User: Which surface of the target does this binder cover? The target is a flavodoxin-like domain-containing protein from Gammaproteobacteria, and the design is a 93-residue minibinder.

Target: MAKLNLVVGSMLGAAEYVADHVANLLEQAGHQTRIHNPAKLAEVLDDAGSILLVVTSTHGAGDVPDNLQPFAKDLAEQHPDLNSLKYGVIALGDSSYDTFCQGGKTLDRMLAECGASRIGERLDIDVTQHEIPEDAAEVWIRDWMTMIA

Starting binder: EKIRLNVTMIVGSGKSEEEVKEEIKKEVEKFLKGLDPKKIEYISMNVKVIREDKKDDPDGYEWYRVLVYPKKDENGDDYFEVKIYFESRDDYQ

In silico complex, binder last:
Amino acid sequence: MAKLNLVVGSMLGAAEYVADHVANLLEQAGHQTRIHNPAKLAEVLDDAGSILLVVTSTHGAGDVPDNLQPFAKDLAEQHPDLNSLKYGVIALGDSSYDTFCQGGKTLDRMLAECGASRIGERLDIDVTQHEIPEDAAEVWIRDWMTMIA
Amino acid sequence: EKIRLNVTMIVGSGKSEEEVKEEIKKEVEKFLKGLDPKKIEYISMNVKVIREDKKDDPDGYEWYRVLVYPKKDENGDDYFEVKIYFESRDDYQ
């Protein structure tokens, strides 16, 4: 069974409870999880062999939320070699904005540029079409889990 | 078993967020008394909170999300973990 580090981008909203929900589903399946809020890159990278799961909304003009900004800044400044890191992304956004899910897209791109390997596809949850965003995340995580075993 | 509920509550107009969460928790704990943690995968509740002074305002409500998970304590005994989140309607842009 895998060990997962979840990093959360959102202080008051669906990303927090989506992250808690998928972490509990992962643990019910026998995986170990740790939620980082706020996230620090060094703490995530210290956990060798773990899988990274990014769960983030989008703030401002397409920005990564404030509580995840230090993690994103460290990625951009340090540009670490992540060729052994596997990850997934759950992005939340509002499709009425040009910046739909841009926070998650930015982190997805940054991790790949550092050499990390994405497991499966990024999930983009449109909150205008999902009254219960953790349901969309649940469907995705159950399939995504089959790829990490 | 997965359980999904939609709940509406009316609360005093001067209650803080923490006081509202405590009222929600008390109602959730009453609901949980008849349930066996071994038979529950999780419970999800969408709670619409209407403050007394806003009861005539069609937009005068707040949403709270409640997630309930079966857990085991240090002695291996089953219990329910209850997490309550205030959901901002403007969290996304």

Model: The binder's strands and nearby loops cover a helical, largely acidic face that includes target Y17, D20, H21, E134 and E138. Its tail reaches the target loops around S57 and Y97. Every structure and outcome here comes from computational prediction, with nothing measured in a lab.

User: The first step changes the binder with Y42N and E87S. What happens?

Model: The pair is predicted to be neutral, so the starting design remains the incumbent, the best so far. Binder Y42 lies against target H21, L25 and E138 and hydrogen-bonds to E138, whereas asparagine keeps only H21. Serine at binder 87 loses the hydrogen bond to target Y17. These contacts seem dispensable here.

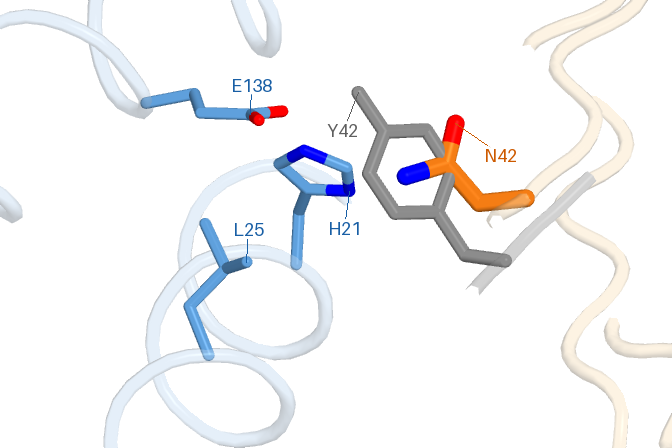
Binder Y42N beside target H21, L25 and E138, with the old side chain gray, the new one orange and target residues blue. Only one of the repeated predictions is pictured each time, with dashes for its possible hydrogen bonds; the text follows the consensus of the predictions, so the two can differ.

User: What about Y42L with R65I?

Model: That comes out behind in the prediction. Binder R65, on the third strand, rests on target Y17, forms a salt bridge with E134 and hydrogen-bonds to the E131 backbone. Isoleucine can supply neither polar interaction, which may explain the loss, but the variant cannot be placed reliably and Y42L may contribute.

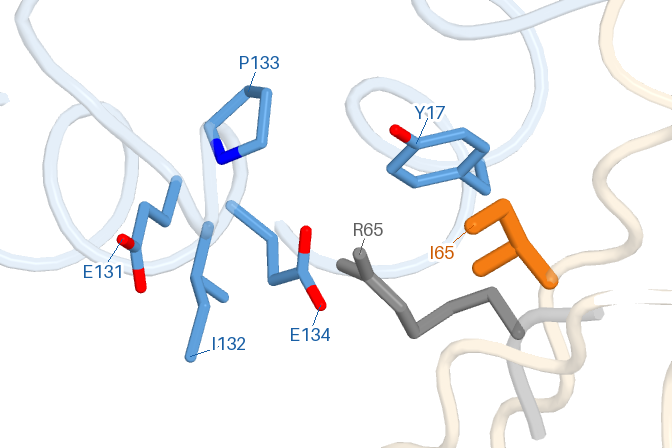
Binder R65I with target Y17 and E131 through E134.

User: And Y42H, R65E and K83R together?

Model: They are predicted to be strongly deleterious. No dependable binding arrangement emerges, but glutamate at binder 65 would face target E134, plausibly turning attraction into repulsion. Whether arginine preserves binder K83's salt bridge to target D20 is unknown.

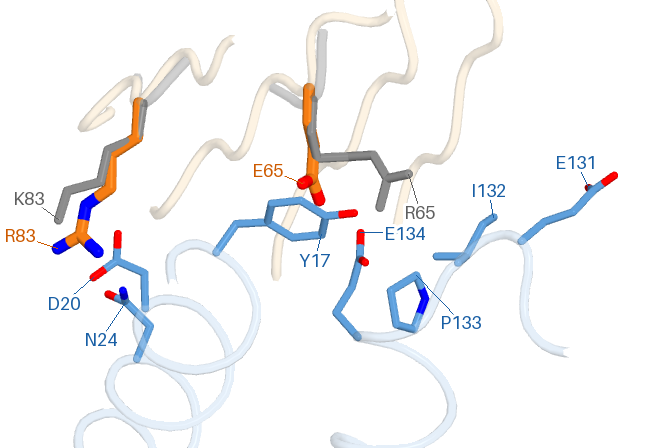
Binder R65E and K83R, overlaid on the earlier design's pose, near target Y17, D20 and E134.

User: How do K71N and Y92T fare?

Model: They are predicted to destabilize the complex. Binder K71 hydrogen-bonds to target N24 and pairs with E27, while the shorter asparagine holds neither. In the tail, threonine still touches target S57, L92 and V127 but lacks tyrosine's hydrogen bond to the A14 backbone. Either loss could matter.

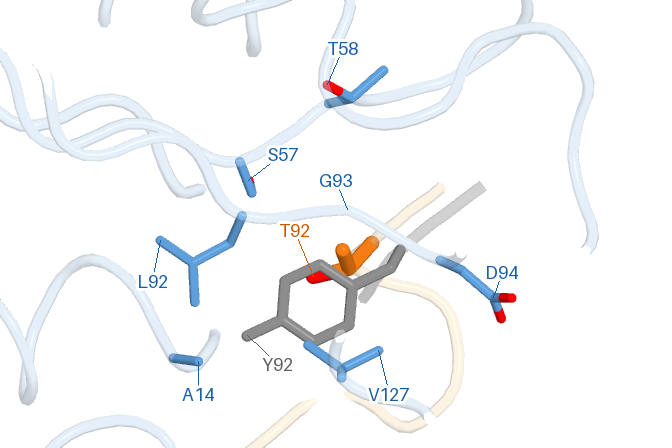
Binder Y92T among target A14, S57, L92, G93 and V127.

User: What do Y69W and Q93R do?

Model: This step comes out ahead in the prediction, and both changes enter the incumbent. On the third strand, tryptophan gives up a hydrogen bond to target H21 but spreads beyond H21 and N24 to L25 and Q28. Its larger ring may cover this helix better. Binder R93 keeps glutamine's contacts with target T58 and Y97 and adds a hydrogen bond from its backbone to T99. The step does not separate their contributions.

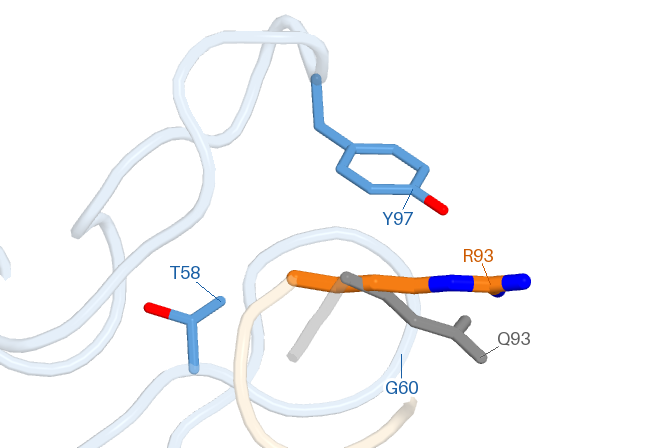
Binder Q93R beside target T58, G60 and Y97.

User: What follows from R65Q and K83L?

Model: The variant falls far behind in the prediction. Its placement is uncertain, but both changes remove positive charges that pair with the target, at E134 and D20 respectively. Losing both salt bridges on an acidic face is a likely cause.

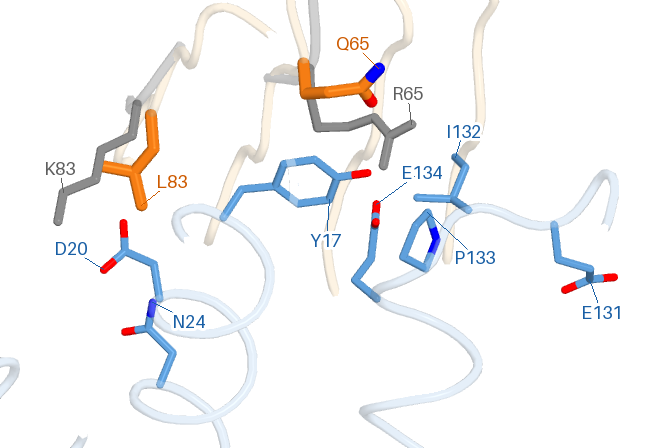
Binder R65Q and K83L near target Y17, D20 and E134.

User: How about Y42T and E87G?

Model: These are predicted to destabilize the complex greatly. Threonine keeps target H21 but loses E138, and glycine abandons target Y17. Similar losses are tolerated in the first step, so contacts alone do not explain the size of this drop. Glycine might also loosen the binder loop leading into the tail.

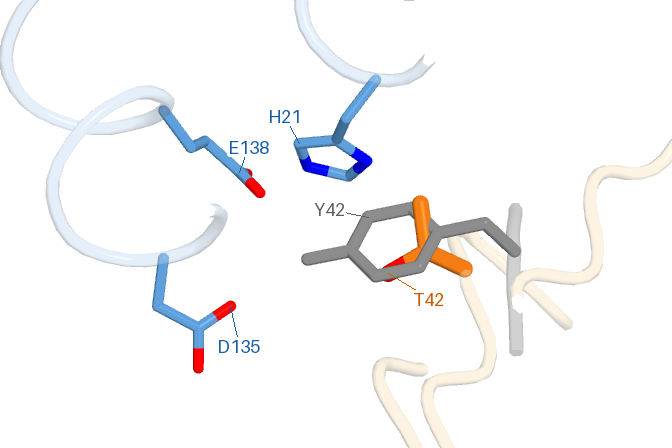
Binder Y42T with target H21, D135 and E138.

User: Suppose Y42N and E87S come with W69Y?

Model: That combination is predicted to be deleterious. Tyrosine regains its hydrogen bond to target H21 but no longer reaches L25 or Q28, while binder N42 and S87 only graze the target. Since those two changes are neutral in the starting design, suspicion falls on losing tryptophan, although the background now differs.

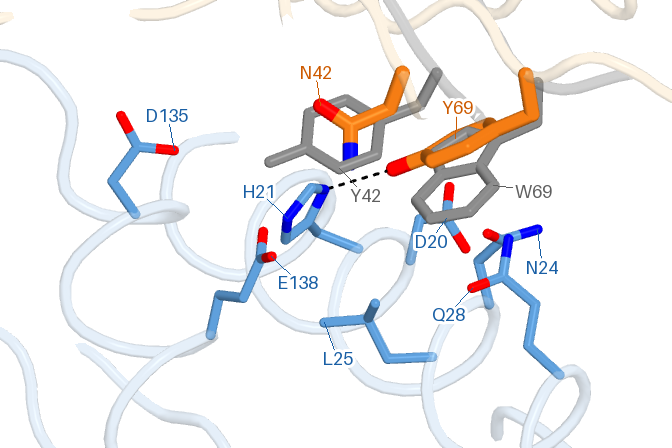
Binder W69Y and Y42N near target H21, N24, L25, Q28 and E138.

User: What is the result of R65E, Y85L and D91N?

Model: It comes out far behind in the prediction, with no trustworthy pose. In the incumbent, binder Y85 lies on target E16, Y17 and D20, and binder D91 hydrogen-bonds to target S10 and S57. Both sites may suffer, and the charge reversal opposite target E134 is again suspect.

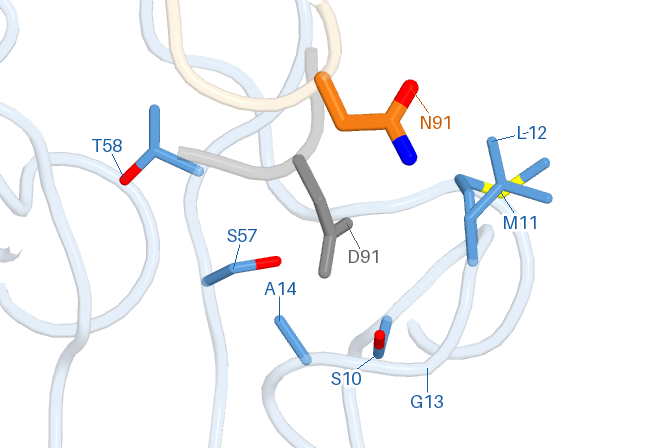
Binder D91N, overlaid on the earlier design's pose, beside target S10 through A14, S57 and T58.

User: And Y42H with Y85F?

Model: The pair is predicted to be beneficial and is carried forward. Histidine retains the contact with target H21 and the hydrogen bond to E138. On the fourth strand, phenylalanine keeps the ring against target E16, Y17 and D20 while dropping the hydrogen bond to D20. Binder L67 and K83 now also press against target D20, so removing the hydroxyl may allow a closer fit.

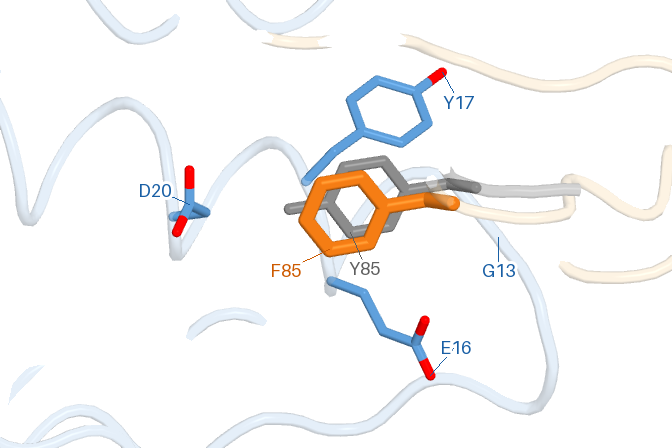
Binder Y85F against target G13, E16, Y17 and D20.

User: What if those positions take H42R and F85K?

Model: Strong destabilization is predicted, and the binder has no reliable placement. Extra positive charge is apparently not enough on this acidic surface. Lysine removes the ring lying against target Y17, and arginine may fit poorly beside target H21.

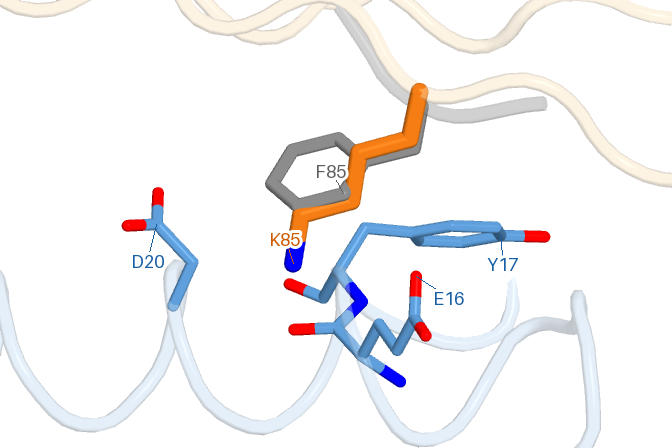
Binder F85K, overlaid on the earlier design's pose, with target E16, Y17 and D20.

User: How does S44N with K83E compare?

Model: It lands far behind the incumbent in the prediction. Binder S44 hydrogen-bonds to target E134, and binder K83 pairs with target D20. The new contacts are uncertain, but a glutamate facing that aspartate would probably be repelled. The asparagine's share is unresolved.

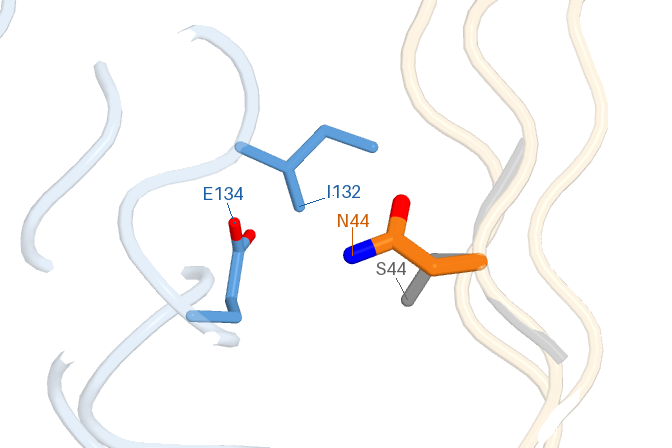
Binder S44N beside target I132 and E134.

User: What about S44I, D90E and Y92I?

Model: Together they are predicted to stabilize the complex, and all three join the incumbent. On the second strand, binder I44 trades a hydrogen bond to target E134 for packing against I132 and E134. Binder I92 nestles against target S57, G93 and V127, where the preceding tyrosine makes a backbone hydrogen bond to D94. Binder R93 gains bonds to the backbones of target G60 and D94. Nonpolar packing may drive the gain, since neither residue at binder 90 makes a lasting contact, but no change is isolated.

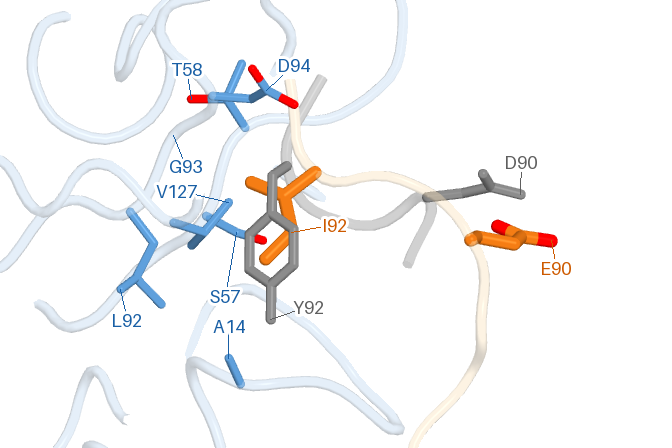
Binder Y92I and D90E, with target residues including S57, G93, D94 and V127.

User: What do E52K and E87S give?

Model: They come out level in the prediction, so the incumbent stays. Binder 52 has no stable target contact either way. Serine loses the hydrogen bond to target Y17, while binder E90 picks up bonds to target S10 and the A14 backbone, possibly compensating.

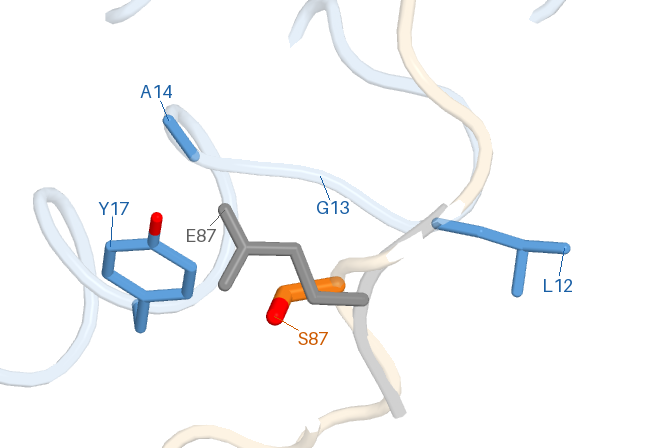
Binder E87S near target L12, G13, A14 and Y17.

User: And E87S with K15A?

Model: This is also predicted to be neutral and is not kept. Neither residue at binder 15 engages the target steadily. Serine touches target Y17 without hydrogen-bonding to it, again suggesting that this bond is optional.

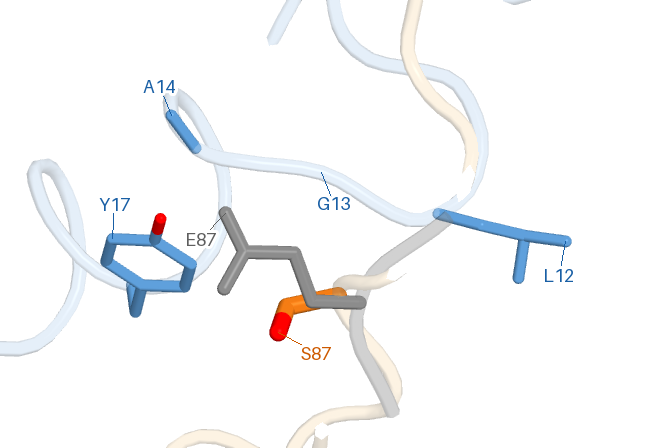
Binder E87S with target Y17 and the L12 to A14 stretch.

User: What happens with W69Y and R93Q?

Model: Restoring these starting residues is predicted to be deleterious. Tyrosine again loses target L25 and Q28. Glutamine actually adds hydrogen bonds, including to target A61, G62 and T99, so more bonds need not mean a better design. The result fits a preference for tryptophan, without settling the value of arginine.

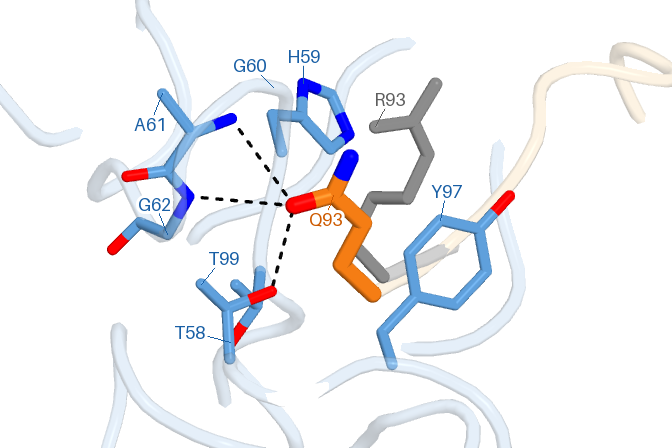
Binder R93Q among target T58 through G62, Y97 and T99.

User: And W69Y, F85Y and R93Q?

Model: That comes out far behind in the prediction. Binder 69 and 93 make the same contacts as in the previous step, and the only added change is F85Y, so the larger drop points to the hydroxyl. It restores a hydrogen bond to target D20, but binder L67 loses its packing on target H21, perhaps reflecting a poorer fit.

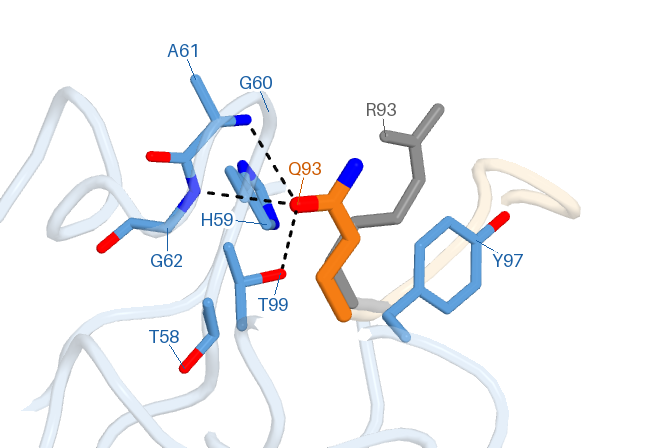
Binder R93Q beside target residues including T58, G60, Y97 and T99.

User: Which design is best overall, and what does this target want?

Model: The best carries Y42H, S44I, Y69W, Y85F, D90E, Y92I and Q93R. It comes out far ahead of the start in the prediction, with a confidently modelled interface.

Final binder: EKIRLNVTMIVGSGKSEEEVKEEIKKEVEKFLKGLDPKKIEHIIMNVKVIREDKKDDPDGYEWYRVLVWPKKDENGDDYFEVKIFFESREDIR

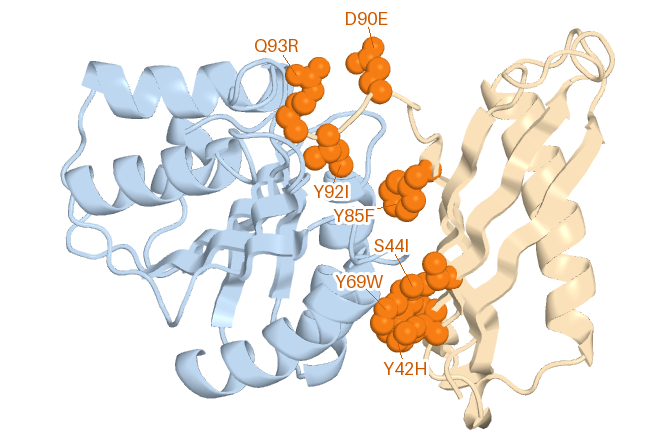
The whole final complex, with the target pale blue, the binder pale orange and side chains that differ from the start as orange spheres.

The predictions favor positive side chains at binder 65 and 83, opposite target E134 and D20. Alongside them, they favor aromatic rings on the target helix: tryptophan at binder 69, spanning target H21 to Q28, and phenylalanine at binder 85, against target E16, Y17 and D20.

With support only from grouped changes, they also favor isoleucine at binder 44 and 92, near target I132 and V127, histidine at binder 42 between target H21 and E138, and a terminal arginine whose backbone bonds to the target loops. Binder 87 accepts glutamate or serine.

The changes to avoid, as modelled, are neutralizing or reversing the charges at binder 65 and 83, shrinking the ring at 69, and removing the ring or adding a hydroxyl at 85. Glycine at binder 87 and threonine or arginine at 42 also warrant caution, though each appears only alongside another change.